A phenylalanine amid valines and leucines marks a hydrophobic sheet on the target, a cupin domain protein. An 81-residue minibinder is modelled against this site, using one strand and three helices. All structures and outcomes here are computed predictions, untested by experiment.

Target: MGTYNTAMQKAFLAGSDSDVHGLISKRTVELDGVAVTQVTFGVGARWSNDLKSYAGTELCELPHVAYVVSGTLAVRMADGAEESFPAGHVMLLPPGHDAWTVGDEPCVFIEFSRGNDYYAH

Starting design and first lead: YSFFMFELFLSEEFADALRDFRAAADRWEDYWRRRRRSSSNNNSDDDDEYREIARQLARVVEAVAEAAGFDDYARRRRGGS

A model of the two together, with the target as the first chain:
């Protein structure tokens, strides 16, 4: 039992282990029951090129919750709907999507999750 | 690739935002779990439930981003707009 330190915690995303799949990389820390993941889509990155074989599904089946901090991510849903998410935007992505980096800058976004895994095999 | 280095402090405001996020995220994940199990499509009640959950979740994610400082960083990267 410290003085005032009970509520004080910190985490360092760049100091955590990196999980790399082609041009997509992820770093995750857990804070107060929430997994906080920094995801970087490199220039030219696309989920269906870089993560599909690892995931084992035709499209990403995770219902993503994220906030874009740099660059722009384009997302295409199974029904053909498409959106682009530049920095400052919230992304709420239903299951069944592909995603790729727009333009000549990497896209960095922060994904938030409860640690559940909806990978459909 | 990226040189972003986020140091996250669990302030009281950040912890409160994460608590609200946990509740909203649980609703979001439960919605998709139920929808996957039913395999059924339809209807307007499901659409209304989706909109309510998504609206709450979007507000909470914005609060988390502000408390963590991601919002301030993103504004700078948008070219100051």
């Amino acid at each position: 039992m410290g003085t005032y330190n009970t509520a004080m915690q910190k985490a360092f995303l760049a100091g955590s282990d990196s999980d790399v799949h082609g041009l997509i990389s992820k770093r995750t820390v857990e804070l107060d029951g929430v997994a906080v993941t920094q995801v970087t889509f490199g220039v030219g990155a696309r989920w269906s090129n870089d993560l599909k074989s690892y995931a084992g599904t035709e499209l990403c089946e995770l219902p993503h919750v994220a906030y874009v901090v740099s660059g722009t991510l384009a997302v295409r849903m199974a029904d053909g709907a498409e959106e682009s998410f530049p920095a400052g935007h919230v992304m709420l992505l239903p299951p069944g999507h592909d995603a790729w980096t727009v333009g000549d800058e990497p896209c960095v976004f922060i994904e938030f999750s409860r640690g559940n895994d909806y990978y459909a095999h | 690739y990226s040189f972003f280095m986020f140091e996250l402090f669990l302030s009281e405001e950040f912890a409160d935002a994460l608590r609200d996020f946990r509740a909203a995220a649980d609703r979001w994940e439960d919605y998709w779990r139920r929808r996957r199990r039913s395999s059924s499509n339809n209807n307007s009640d499901d659409d209304d439930e989706y909109r309510e959950i998504a609206r709450q979740l979007a507000r909470v994610v914005e609060a988390v981003a502000e408390a963590a400082g991601f919002d301030d960083y993103a504004r700078r990267r948008r070219g100051g707009s």

Mutations are always in the binder, and the residues they contact belong to the target.

Problem: Phe4 rests on target Ser70 and Val108, Leu8 pairs backbones with Ala11 and contacts Leu13 and Leu31, and Arg77 grazes Val69 and Ser70. What follows from mutating phenylalanine 4 to asparagine, leucine 8 to phenylalanine and arginine 77 to alanine?

Solution: The set is predicted to be neutral and is not kept. Asn4 only brushes Ala14, Phe8 trades Leu13 for Val36, and Ala77 meets Ser70. Gains and losses may cancel.

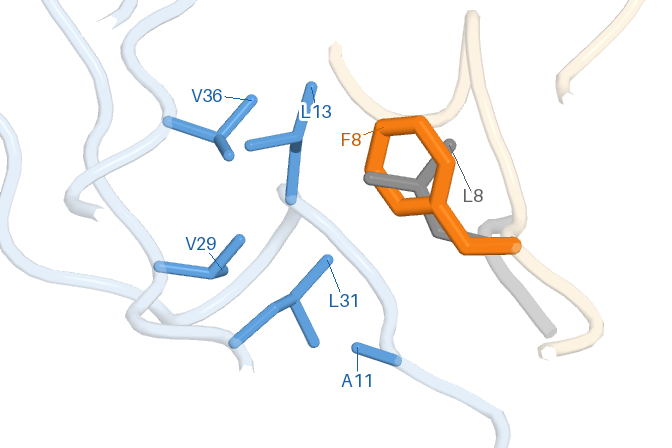
Leucine 8 (gray) to phenylalanine (orange), with target Ala11, Leu13, Leu31 and Val36 in blue. Throughout, dashed lines are the polar contacts of just the one model drawn; only those that persist from model to model count as bonds in the text.

Problem: Arg22, in the first helix, forms a salt bridge and hydrogen bond with target Asp32 and lies against Gly33, Val34 and the like-charged Arg114. How does arginine 22 to tyrosine fare?

Solution: It is far less likely to bind, by the model. No reliable pose emerges, plausibly because tyrosine cannot replace the charge pairing with Asp32.

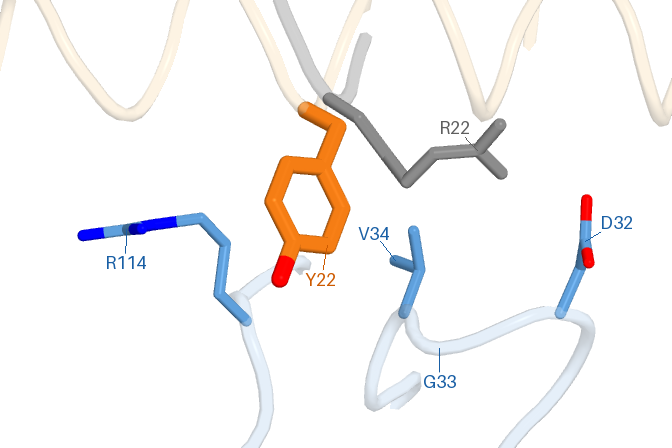
Arginine 22 to tyrosine, beside target Asp32 and Arg114.

Problem: Ala58, in the second helix, grazes target Val90 and Leu92. What does alanine 58 to aspartate do?

Solution: The mutation is predicted to be very harmful. The binder's placement becomes uncertain, probably because burying a charge against these hydrophobic residues is costly.

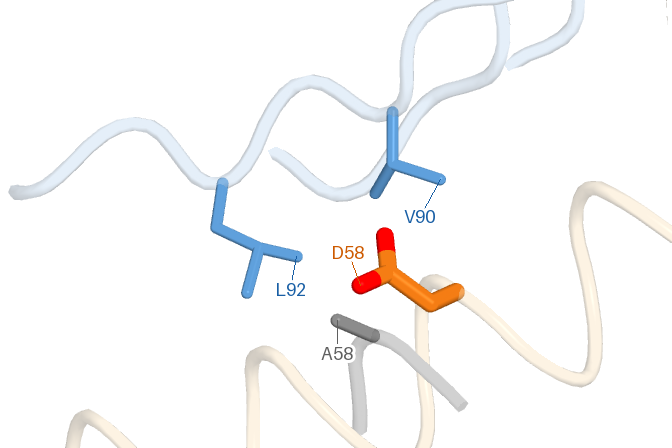
Alanine 58 to aspartate, overlaid on the earlier pose near target Val90 and Leu92.

Problem: Met5, in a loop, leans on target Phe12 and Ala14. What about methionine 5 to asparagine?

Solution: It is predicted to be harmless, and the current lead stays. Asn5 makes no lasting contact, suggesting that methionine's packing contributes little.

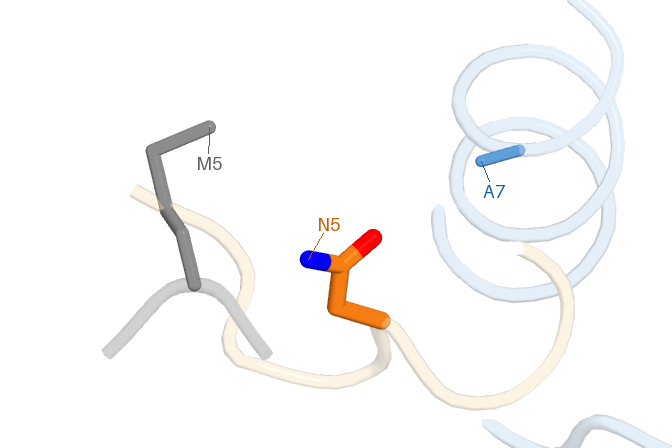
Methionine 5 to asparagine near target Ala7, with the old binder overlaid on the new pose.

Problem: Leu8 lies against target Leu13 and Leu31, while Ala15 skims Asp32 and Ala54 skims Leu92. What comes of leucine 8 to lysine, alanine 15 to lysine and alanine 54 to leucine?

Solution: This design badly underperforms in silico and has no trustworthy pose. Lys8 would put charge in a hydrophobic patch, though the other mutations may contribute.

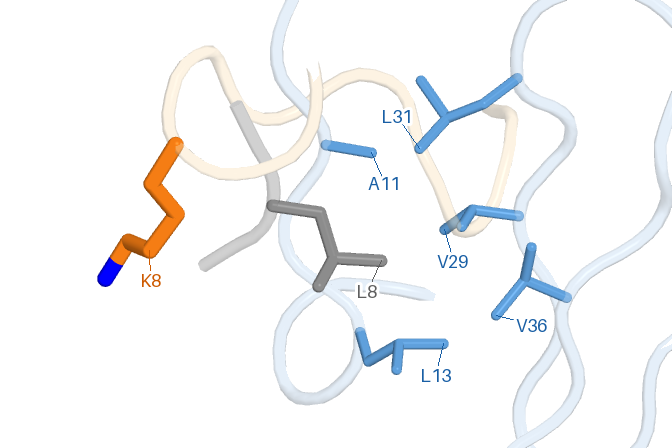
Leucine 8 to lysine, overlaid on the earlier pose near target Leu13 and Leu31.

Problem: Trp28, in the first helix, hydrogen-bonds to the backbone of target Pro63 and covers Pro63, Val65 and Leu92. How does tryptophan 28 to phenylalanine compare?

Solution: It is far inferior by the score. Phe28 keeps Pro63 and Val65 but loses Leu92 and the hydrogen bond, so the indole's size and NH probably matter.

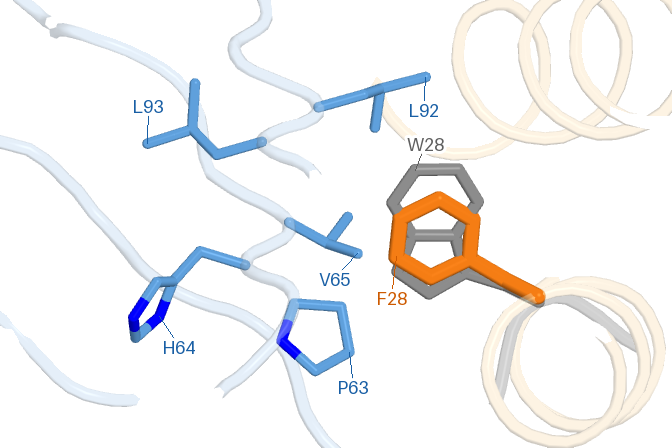
Tryptophan 28 to phenylalanine, beside target Pro63, Val65 and Leu92.

Problem: Ala74, in the third helix, sits against target Tyr67, Val69 and Ala87. What results from alanine 74 to leucine?

Solution: The mutation is predicted to be deleterious. Leu74 loses Tyr67, and binder Ala25 and Glu29 leave Arg114, as though the added bulk shifts the binder.

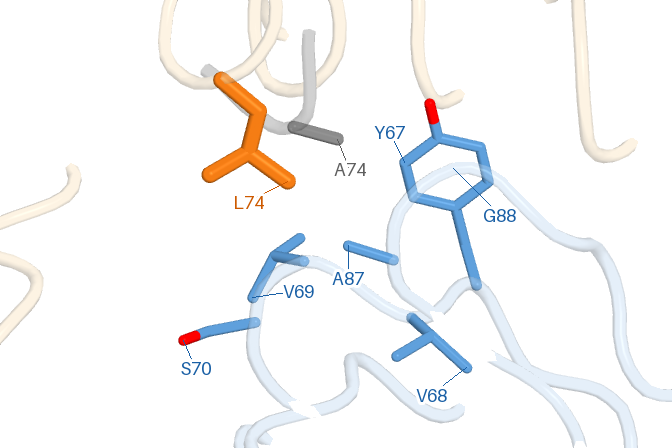
Alanine 74 to leucine, beside target Tyr67, Val69 and Ala87.

Problem: Leu8 contacts target Leu13 and Leu31, Arg22 pairs with Asp32, and Arg33 has no consistent partner. What happens with leucine 8 to phenylalanine, arginine 22 to valine and arginine 33 to alanine?

Solution: By the model, binding is much less likely, and no dependable pose appears. Losing Arg22 is the leading suspect, given the earlier tyrosine result, but it is not isolated here.

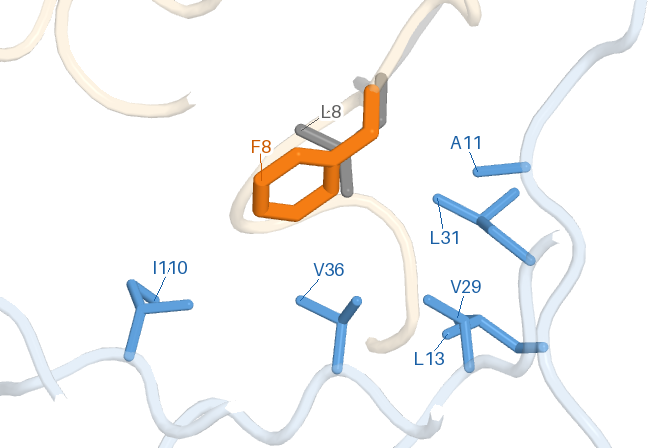
Leucine 8 to phenylalanine, near target Leu13, Leu31 and Val36.

Problem: Leu10 pairs backbones with target Gln9, Phe21 nestles against Val34, Phe112 and Ser113, and Arg77 brushes Val69 and Ser70. How do leucine 10 to glycine, phenylalanine 21 to leucine and arginine 77 to glutamate fare?

Solution: Together they are predicted to be very harmful, leaving the pose unresolved. Glycine may loosen the strand and leucine may underfill the space by Phe112, but the effects cannot be separated.

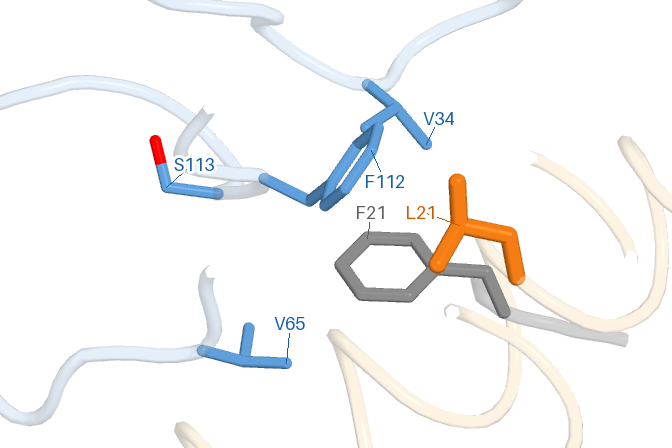
Phenylalanine 21 to leucine, beside target Val34, Phe112 and Ser113.

Problem: Glu7 forms a salt bridge with target Lys10, Arg36 has no regular contact, and Ala65 meets Tyr67. What follows from glutamate 7 to aspartate, arginine 36 to tyrosine and alanine 65 to isoleucine?

Solution: The design is greatly inferior by the score. Ile65 adds Phe112 and Tyr36 stays unengaged, while the shorter Asp7 loses the salt bridge and binder Phe6 loses its backbone bond to Leu13. A disturbed strand may be responsible.

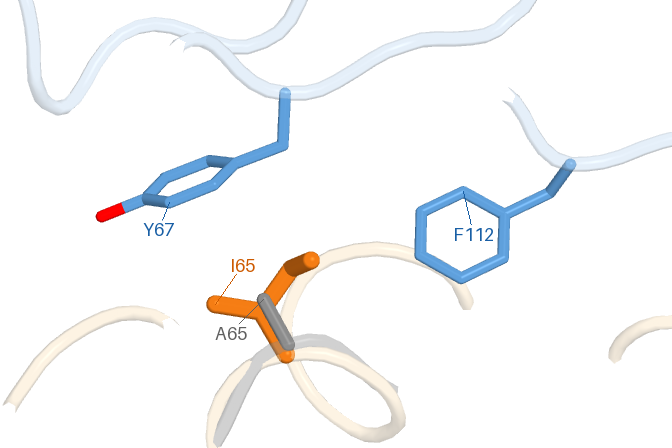
Alanine 65 to isoleucine, beside target Tyr67 and Phe112.

Problem: Trp28 bonds to target Pro63 and reaches Val65 and Leu92. What does tryptophan 28 to tyrosine do?

Solution: It underperforms the current lead in silico. Like phenylalanine, tyrosine touches Pro63 and Val65 but lacks Leu92 and the hydrogen bond; its hydroxyl apparently cannot replace the indole NH.

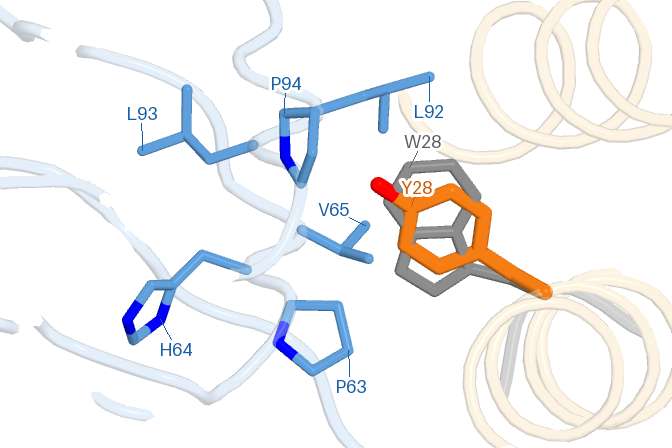
Tryptophan 28 to tyrosine, beside target Pro63, Val65 and Leu92.

Problem: Leu10, in the strand, bonds to the backbone of target Gln9 and rests on Gln9 and Asp32. What about leucine 10 to lysine?

Solution: This is predicted to be strongly deleterious. Lys10 merely skims Gln9, Leu31 and Asp32. The backbone bonds to Gln9 and Leu13 vanish, as does binder Arg22's salt bridge, suggesting that leucine helps seat this whole region.

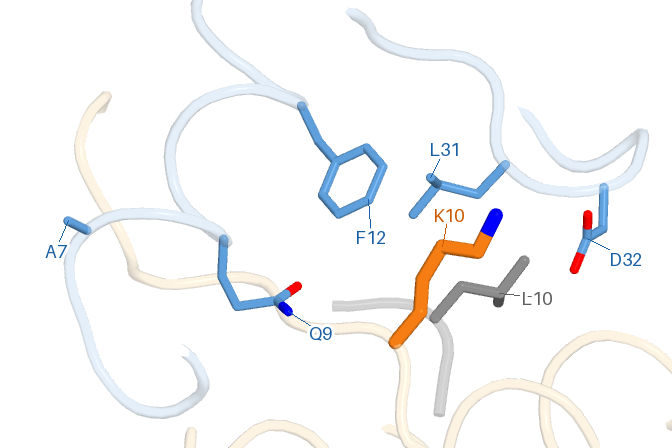
Leucine 10 to lysine, beside target Gln9, Leu31 and Asp32.

Problem: Glu29, in the first helix, lies against target Arg114. How does glutamate 29 to tyrosine fare?

Solution: It is predicted to be beneficial and becomes the current lead. Tyr29 contacts Pro63, Arg114, Tyr118 and Tyr119 and hydrogen-bonds to Arg114's backbone. Binder Asp26 gains a bond to Tyr118, while Trp32 and Arg33 reach Tyr119. The ring seems to draw this target helix into the interface.

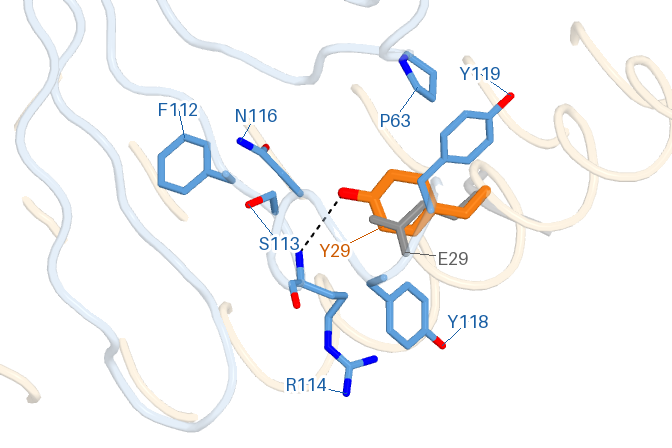
Glutamate 29 to tyrosine, among target Pro63, Arg114, Tyr118 and Tyr119.

Problem: Leu8's side chain now contacts target Leu31, Ala58 grazes Val90 and Leu92, and Phe70 covers Tyr67, Val69, Ile110 and Phe112. What comes of leucine 8 to phenylalanine, alanine 58 to threonine and phenylalanine 70 to leucine?

Solution: The design outperforms the current lead in silico and replaces it, retaining Tyr29. Phe8 adds Leu13 and Val36, Thr58 settles on Val90, and Leu70 gives up Phe112. Fuller hydrophobic packing may explain the gain, though no single mutation can be credited.

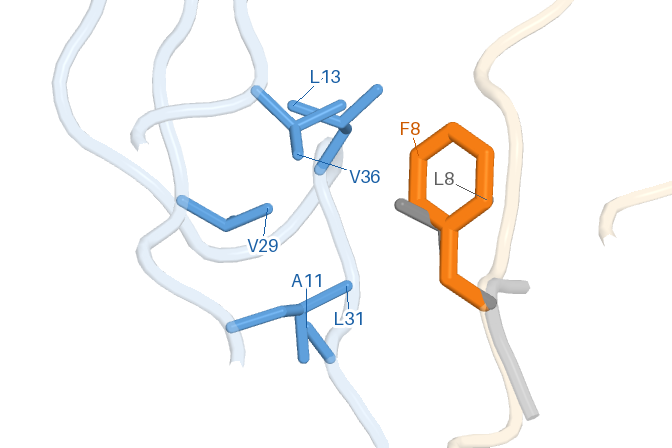
Leucine 8 to phenylalanine, among target Ala11, Leu13, Leu31 and Val36.

Problem: Phe9, in the strand, now just brushes target Gln9. What does phenylalanine 9 to valine do?

Solution: The two designs are level by the score, so Phe9 stays. Val9 only skims Met8 and Gln9, suggesting that this side chain contributes little.

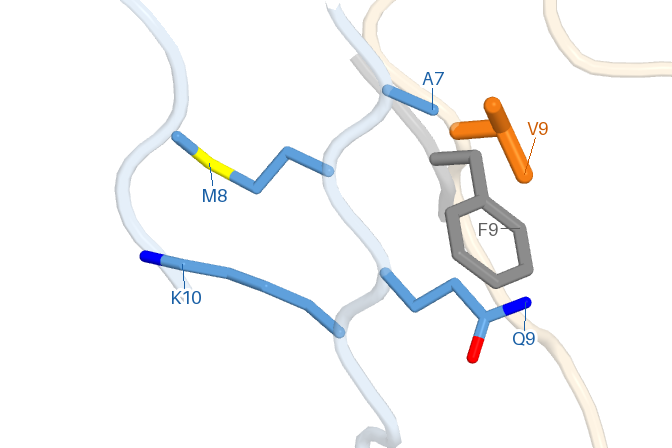
Phenylalanine 9 to valine, near target Met8 and Gln9.

Problem: Glu12, early in the first helix, grazes target Gly2. How does glutamate 12 to serine compare?

Solution: It is predicted to be neutral and is not adopted. Ser12 has no persistent contact, as might be expected at the interface's edge.

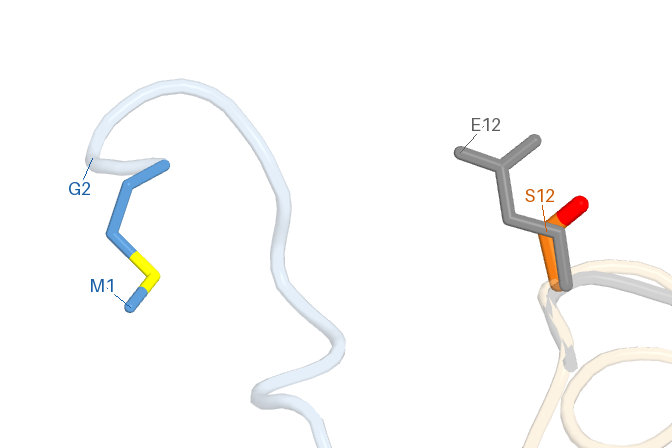
Glutamate 12 to serine, near target Met1 and Gly2.

The best design carries Phe8, Tyr29, Thr58 and Leu70. It is far superior to the start by the score, and its interface is predicted with confidence.

Final design: YSFFMFEFFLSEEFADALRDFRAAADRWYDYWRRRRRSSSNNNSDDDDEYREIARQLTRVVEAVAEAAGLDDYARRRRGGS

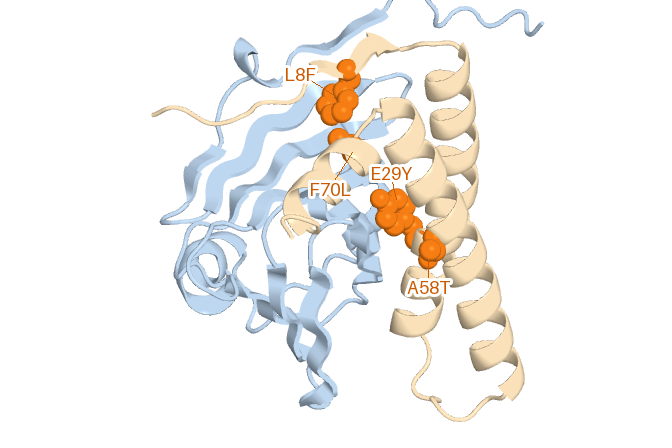
The final complex, with the target pale blue, the binder pale orange and the mutated side chains as orange spheres.

The predictions favor a binder that pairs backbones with target Gln9, Ala11 and Leu13, with hydrophobic side chains at binder positions 8 and 10. In the first helix, they favor Arg22 against target Asp32, Trp28 bonded to Pro63, and Tyr29 reaching Tyr118 and Tyr119. Binder Glu7 and Phe21 also look worth keeping, though they are changed only in combination. Over the target's sheet, alanine or threonine suits position 58, leucine or phenylalanine suits 70, and alanine suits 74, while positions 5, 9 and 12 tolerate the mutations tried. The predictions disfavor charge at 10, 58 and perhaps 8, a smaller ring at 28, extra bulk at 74, and loss of the arginine at 22.